Side-chain changes in a nanobody designed against an IS110 family transposase

The target was an IS110 family transposase from Chryseobacterium tructae, possibly a single domain of it, and the binder was a 123-residue nanobody.

Target sequence: MRQKYVIGIDISKSKLDCAIMDSEYKIQCEQIIPNTEKGISSFLKGILKLLKITKEDLLICCENTGIYNRPLEKFLFKNQSICFGWNILLKIKKSSQ

Starting design: QVQLVESGGGLVQAGGSLRLSCAASGRVSSNFLVAWFRQAPGKEREFVAAVGFGNITDYADSVKGRFTISRDNAKNTVFLQMNSLKPEDTAVYYCAASPVVPGEWEEENFDYWGQGTQVTVSS

Predicted complex (target, then binder):
């Protein structure tokens, strides 16, 4: 796997519940951030700085929730070097039965 | 609600060492980014060192190799060990904390602050 870290995001109307995981999907940290483009940008900038990694070192995963996805979608459009997958966490859970 | 109290400042000769402590009231979890800033007379407050989740640390270039930040979760305390002190390290040192890793490590992005402790390094 090319990415060093995975960020799993659970999207709500006003907040994102973020789990920062290593390449083996072990949770390293959990944070709640505002569901806004600014909140997402600030969070990822800070995480990249702390972990001393680049955007290419991240995979972001979340479930599609419709209109509440828009701030994340706008952020990802501006940051296309970040690898992204919709619904990837559901696939992981189904395969682990 | 988090309150931060610094201690350990004082007067020391150049080449000496000091250990600063930042005690938190309430539980400052390992998810918090805790940082030391310093402000010398007539200068802006500047970043010194930080410790985040997983005990991952970062340092300003001016202190790398001389200062070590650490966290004791059992005592809810963060330390700054300062070795090989120089007169230019003279400043008021502040402990600061954020419940999330902020995007920029500038003073306006930290939610909680201590009162500061004076460190004076004589030549």

All structures and outcomes described here were predicted by computation, and none was tested by experiment. Residues are numbered sequentially along each chain, without an antibody numbering scheme.

The starting design sat across a target helix and a neighbouring strand. From CDR2, Phe53 spanned the two, touching target Gln28, Cys29, Ile47, Leu50 and Leu51. Binder Ile56 rested on Leu50, the Thr57 backbone hydrogen-bonded to target Lys52, and Asp58 formed a salt bridge with target Lys49. CDR3 followed the helix: Val101 lay against target Gly46, Ile47 and Leu50, Gly103 hydrogen-bonded to Ser42, Glu104 paired with Lys45, and Trp105 covered Lys49 and Leu50. Along the strand, binder Asn31 touched Cys29 and bonded to the Glu30 backbone, while binder Val100 met Gln31.

1. D58T/G103K was predicted to destabilize the complex greatly relative to the starting design. Binder Asp58 had paired with target Lys49, and Gly103 had bonded to target Ser42; the mutant could not be placed reliably. Removing an acid and adding a lysine beside a lysine-rich helix may have caused repulsion or crowding, but the two changes could not be judged separately.

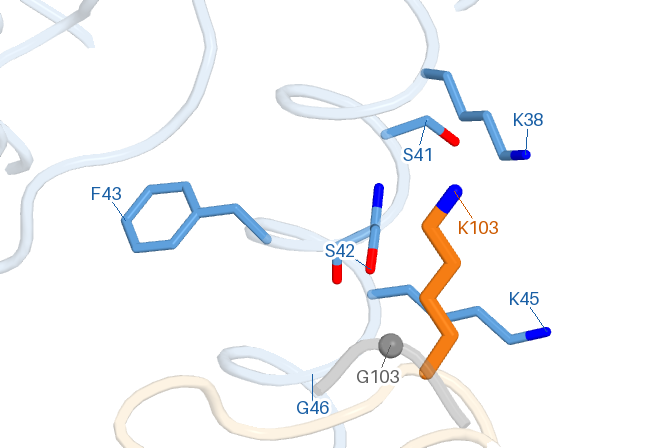
G103K overlaid on the earlier pose near target Ser42, Lys45 and Gly46, with the old residue gray, the new side chain orange and target residues blue. In every panel, a dashed line is a polar contact in that particular model; a bond that most other predictions lack is treated as absent in the text.

2. The V101Y/G103W mutant seemed, in the model, to bind far less strongly than the starting design. No dependable pose emerged. Binder Val101 and Gly103 had lain close to the target helix around Ser42 and Gly46, where there was probably too little room for two aromatic rings.

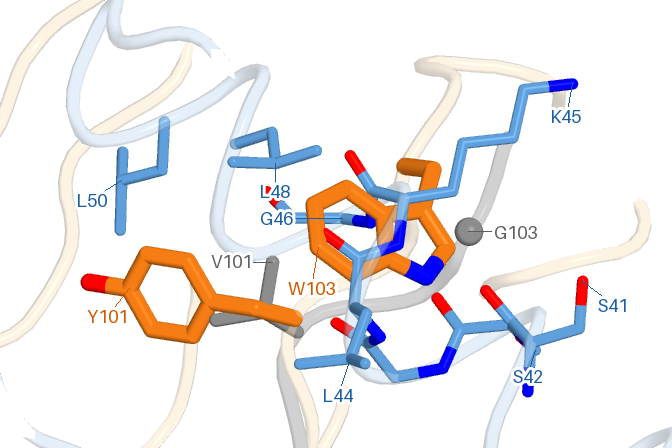
V101Y/G103W overlaid on the earlier pose, with target Ser42, Phe43, Gly46 and Leu50.

3. With W105Y, predicted binding stayed about level, and the starting design was retained. The smaller ring still touched target Lys49 but no longer Leu50, and binder Asp58 lost its salt bridge to Lys49. New contacts, from binder Leu33 to target Leu50 and from binder Phe53 to target Ile20, may have compensated.

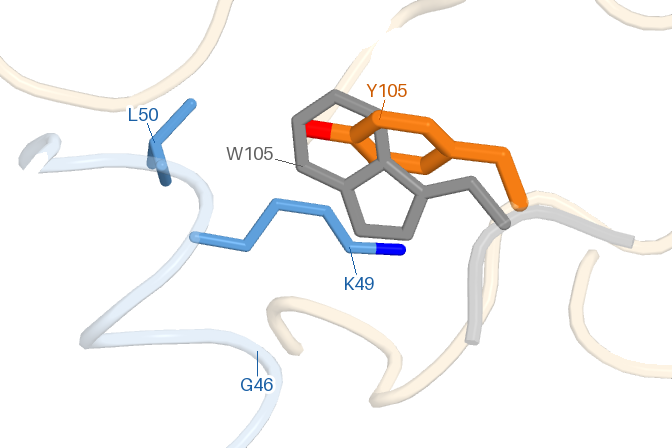
W105Y beside target Gly46, Lys49 and Leu50.

4. F53R/D58S rendered the binder far less potent in predicted binding than the starting design. Its position on the target became uncertain. Arginine brought a charge to the largely nonpolar patch that binder Phe53 had covered, and serine lacked the charge with which Asp58 had engaged target Lys49. Either change could have been costly.

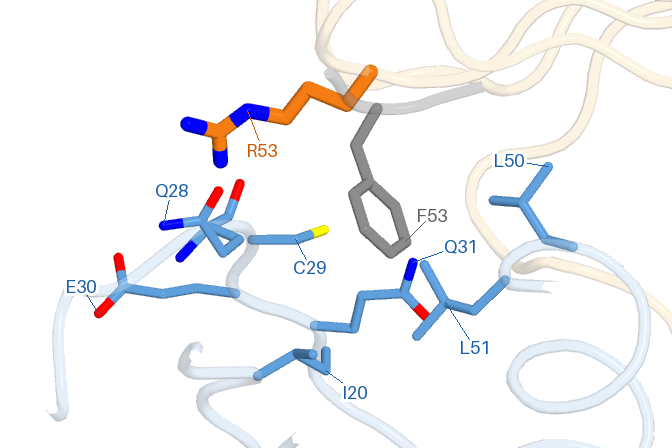
F53R overlaid on the earlier pose among target Ile20, Gln28, Cys29, Leu50 and Leu51.

5. N31Q/V100N left the computed stability of the complex essentially unchanged and was not kept. The binder's new Gln31, an amide like asparagine, preserved the contact with target Cys29 and the bond to the Glu30 backbone. Asn100 touched target Gln31 as valine had. Binder Gly103 lost its bond to the target Ser42 backbone without evident net cost.

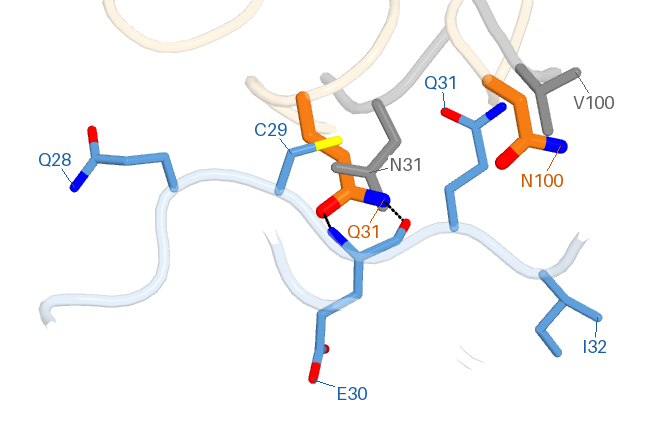
N31Q/V100N along the target strand from Gln28 to Ile32.

6. The D58K/P102T mutant appeared, by prediction, to bind much less strongly than the starting design. It had no well-defined pose. A lysine replacing binder Asp58 may have repelled target Lys49. Binder Pro102 had only grazed target Ser42 and Gly46, but its ring may have helped hold CDR3 in shape.

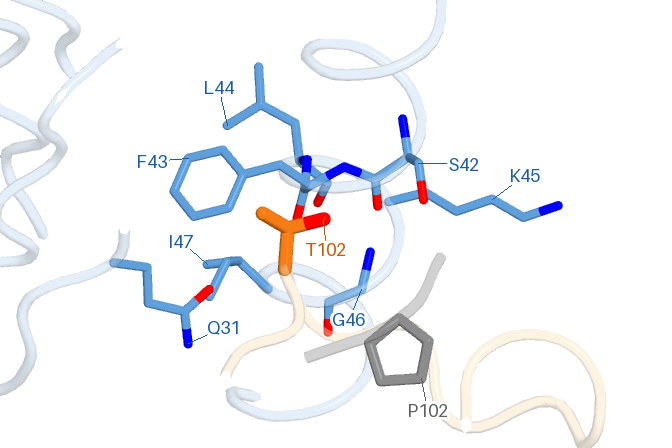
P102T overlaid on the earlier pose near target Ser42, Phe43 and Gly46.

7. With G54R/I56A, predicted binding went up, and this mutant became the best design so far. Binder Gly54 had made no lasting contact, whereas Arg54 lay against target Tyr5 and Gln28 and hydrogen-bonded to both. Ala56 still touched target Leu50, and binder Phe53 reached Ile20. The long, polar arginine offered a plausible explanation, although neither change was tried alone.

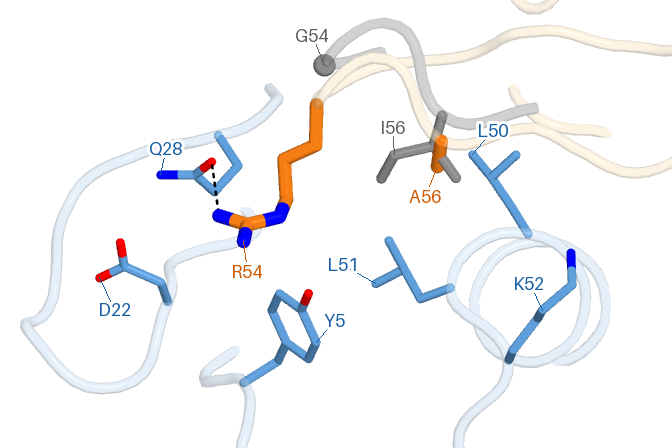
G54R/I56A with target Tyr5, Gln28 and Leu50.

8. W105Y, now added to G54R/I56A, made the binder neither more nor less potent in modelled binding and was set aside. Tyrosine again kept target Lys49 and gave up Leu50, which binder Leu33 picked up. A salt bridge that binder Asp58 made with target Lys52 in this background also disappeared, suggesting that it was dispensable.

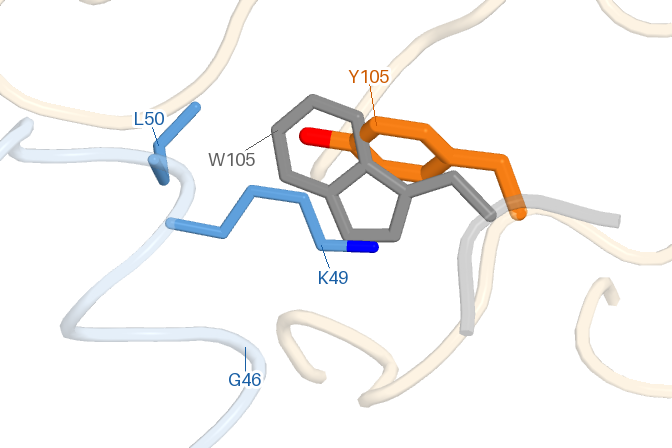
W105Y near target Gly46, Lys49 and Leu50.

9. A56V/W105F sharply destabilized the modelled complex compared with the best design so far. Both original residues had touched target Leu50, and Trp105 also Lys49; no reliable arrangement was found for the mutant. Binder position 56 had accommodated isoleucine and position 105 tyrosine, so the contacts did not explain so large a loss.

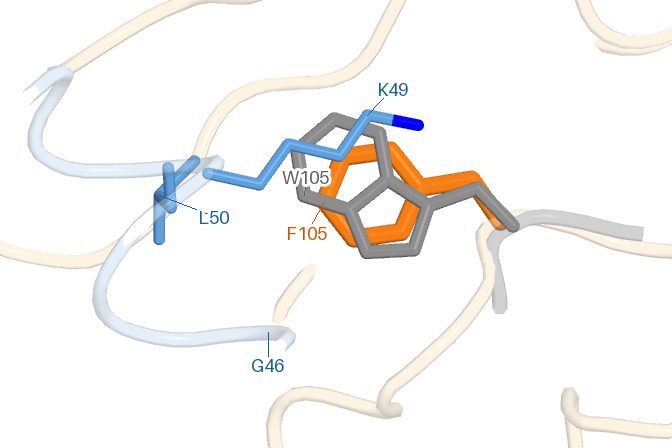
W105F with target Gly46, Lys49 and Leu50.

10. The V101I/G103Y mutant was predicted to bind far less strongly than the best design so far. The backbones of binder Val101 and Gly103 had bonded to target Gln31 and Ser42, respectively, and the mutant could not be positioned with confidence. Added bulk probably prevented this close approach, as in mutant 2.

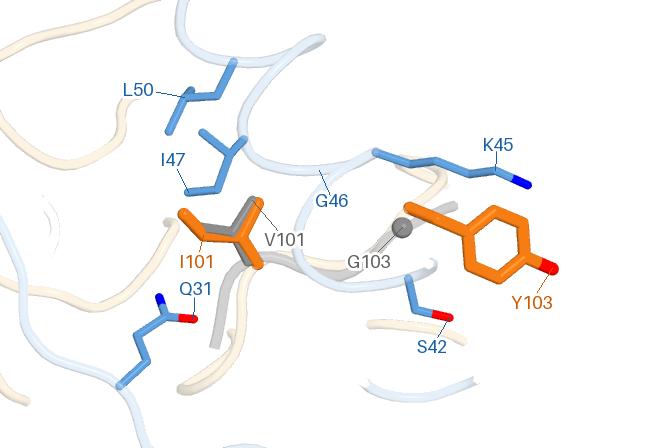
V101I/G103Y with target Gln31, Ser42, Gly46, Ile47 and Leu50.

11. With F53L/V100A, computed binding fell far below that of the best design so far. No convincing pose remained. Binder Phe53 had reached from target Ile20 and Cys29 across to Ile47, Leu50 and Leu51, and Val100 had touched target Gln31. Both replacements were nonpolar but smaller, and may have filled these spaces poorly.

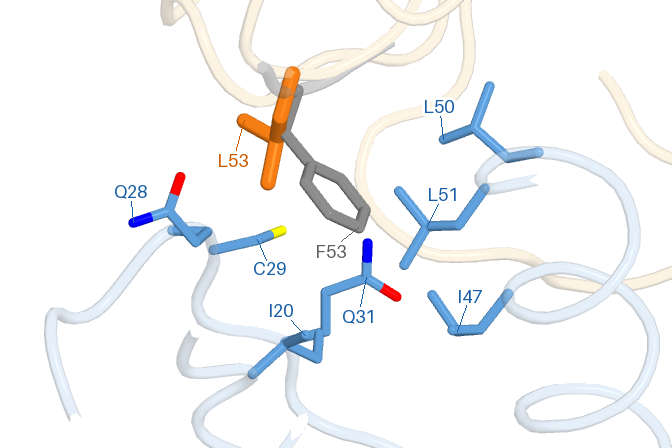
F53L overlaid on the earlier pose among target Ile20, Cys29, Ile47, Leu50 and Leu51.

12. V34F rendered the binder more potent in predicted binding and was carried forward with G54R/I56A. Neither valine nor phenylalanine at this CDR1 position made steady contact with the target. Nearby, however, binder Asn31 gained packing against target Glu30, and binder Leu33 against Leu50. The larger side chain presumably acted indirectly, by adjusting how the loop sat.

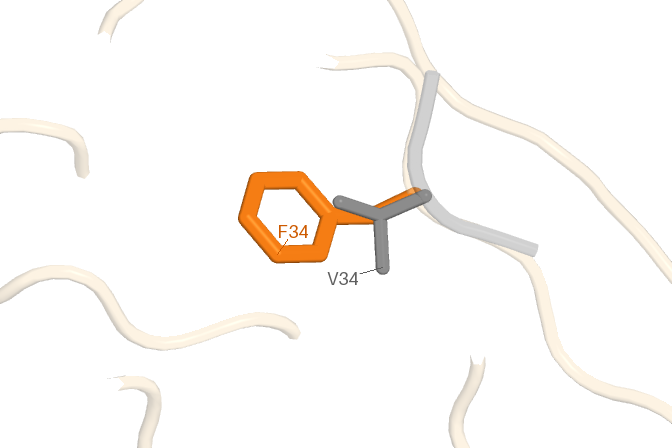
V34F in the binder, with no target residue near enough to be drawn.

13. V28Q/N31Y was computed to destabilize the complex severely relative to the best design so far. The binding mode became uncertain. Binder Val28 had made no steady contact, while Asn31 had fitted against target Cys29 and Glu30 and bonded to the latter's backbone. Tyrosine may have been unable to replace the amide as glutamine had, though an effect of V28Q could not be excluded.

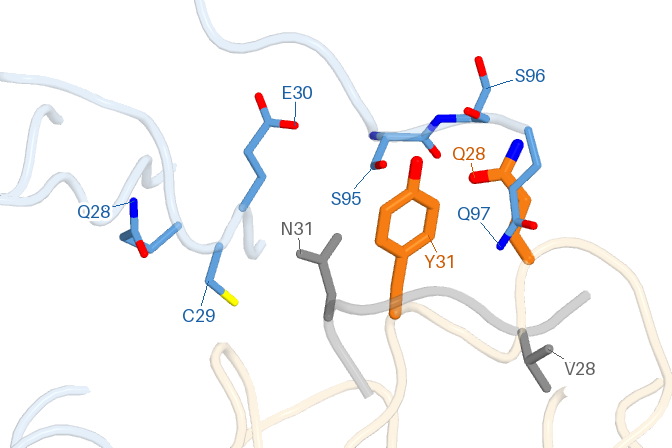
V28Q/N31Y overlaid on the earlier pose near target Gln28, Cys29 and Glu30.

14. The V28I mutant seemed, in the model, to bind about as strongly as the best design so far and was not adopted. Neither residue engaged the target consistently, so the extra carbon in CDR1 apparently mattered little.

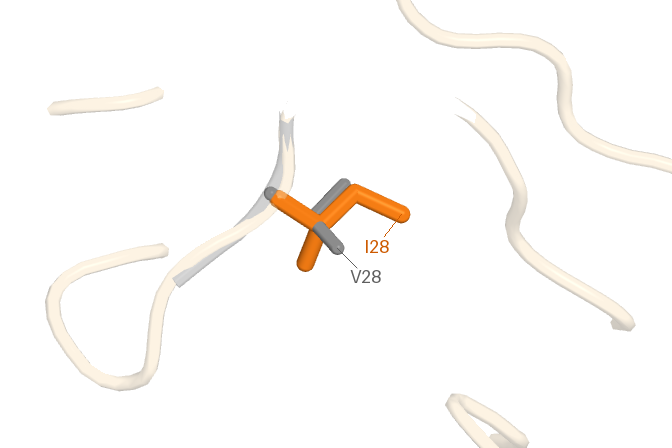
V28I in the binder, with no target residue within drawing range.

15. With V101F/P102G, predicted binding dropped steeply from that of the best design so far. Binder Val101 had nestled among target Gln31, Gly46, Ile47 and Leu50, while Pro102 only brushed the helix. The mutant yielded no trustworthy pose. Phenylalanine may have been too large, glycine may have loosened the loop, or both.

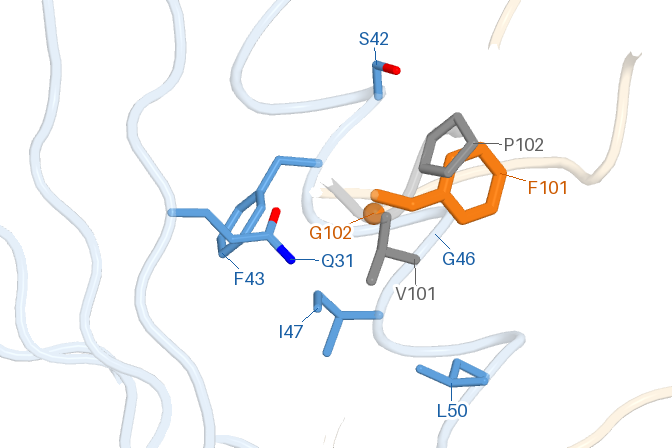
V101F/P102G overlaid on the earlier pose with target Gln31, Ser42, Gly46, Ile47 and Leu50.

16. G52L/W105Y made the binder more potent in computed binding, and both changes were kept. Binder Gly52 had scarcely reached target Leu50, whereas Leu52 packed against both Cys29 and Leu50; Tyr105 only skimmed Lys49 and Leu50. The backbones of binder Asn31, Asn55 and Thr57 gained hydrogen bonds to target Gln31, Lys52 and Leu50, respectively. In exchange, binder Phe53 left Ile47 and Leu50, and Arg54 lost its bond to target Tyr5. Since W105Y alone had been neutral in earlier backgrounds, leucine filling nonpolar space between strand and helix was the likelier source of the gain.

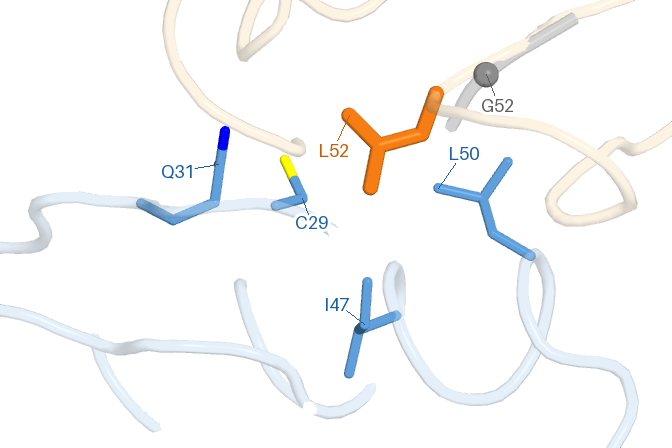
G52L with target Cys29, Gln31, Ile47 and Leu50.

17. F53I greatly destabilized the predicted complex, and the best design so far stood. Binder Phe53 had still contacted target Ile20, Gln28, Cys29 and Leu51, but with isoleucine no credible pose was obtained. This single change suggested that nonpolar character was insufficient here, and that the site favored the reach and flat face of the ring.

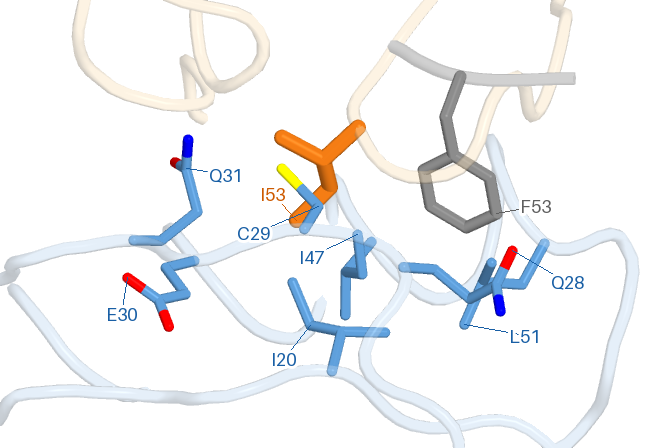
F53I overlaid on the earlier pose among target Ile20, Gln28, Cys29 and Leu51.

The best design overall was mutant 16, which carried V34F/G52L/G54R/I56A/W105Y. It was predicted to bind far better than the starting design, and its interface was modelled with confidence.

Final design: QVQLVESGGGLVQAGGSLRLSCAASGRVSSNFLFAWFRQAPGKEREFVAAVLFRNATDYADSVKGRFTISRDNAKNTVFLQMNSLKPEDTAVYYCAASPVVPGEYEEENFDYWGQGTQVTVSS

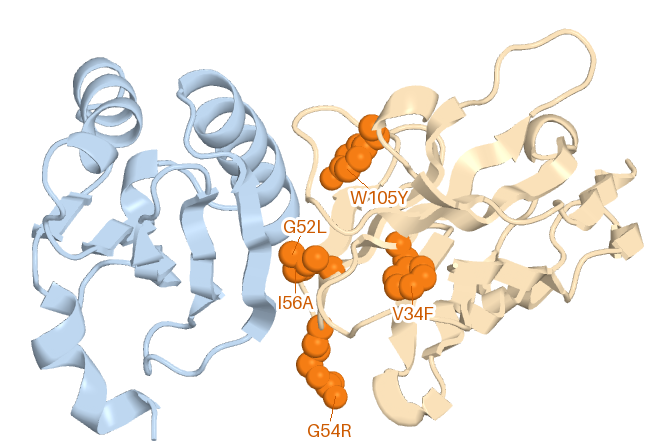
The whole final complex, with the target pale blue, the binder pale orange and the side chains that differ from the start as orange spheres.

For this target, the predictions favored nonpolar cover of the surface between Cys29 on the strand and Leu50 and Leu51 on the helix. In the binder, that meant an aromatic Phe53 supported by Leu52, Leu33 and Ala56, with a compact Val101 against the helix. Polar anchors surrounded this core: an amide at binder position 31 for the target Glu30 backbone, the Asn55 and Thr57 backbones for Lys52, Gly103 for Ser42, and an acidic Glu104 for Lys45. Phenylalanine was favored at binder position 34, outside the contact surface. Arg54 was favored together with Ala56, although it was not among the main final contacts, and position 105 accepted tryptophan or tyrosine.

The predictions argued most directly against replacing binder Phe53. They also disfavored enlarging Val101 or Gly103, replacing Pro102 or Asp58, putting tyrosine at position 31, and combining A56V with W105F. These latter warnings all came from paired changes, and the one for Asp58 was especially uncertain, because its salt bridges could be lost with no net predicted cost.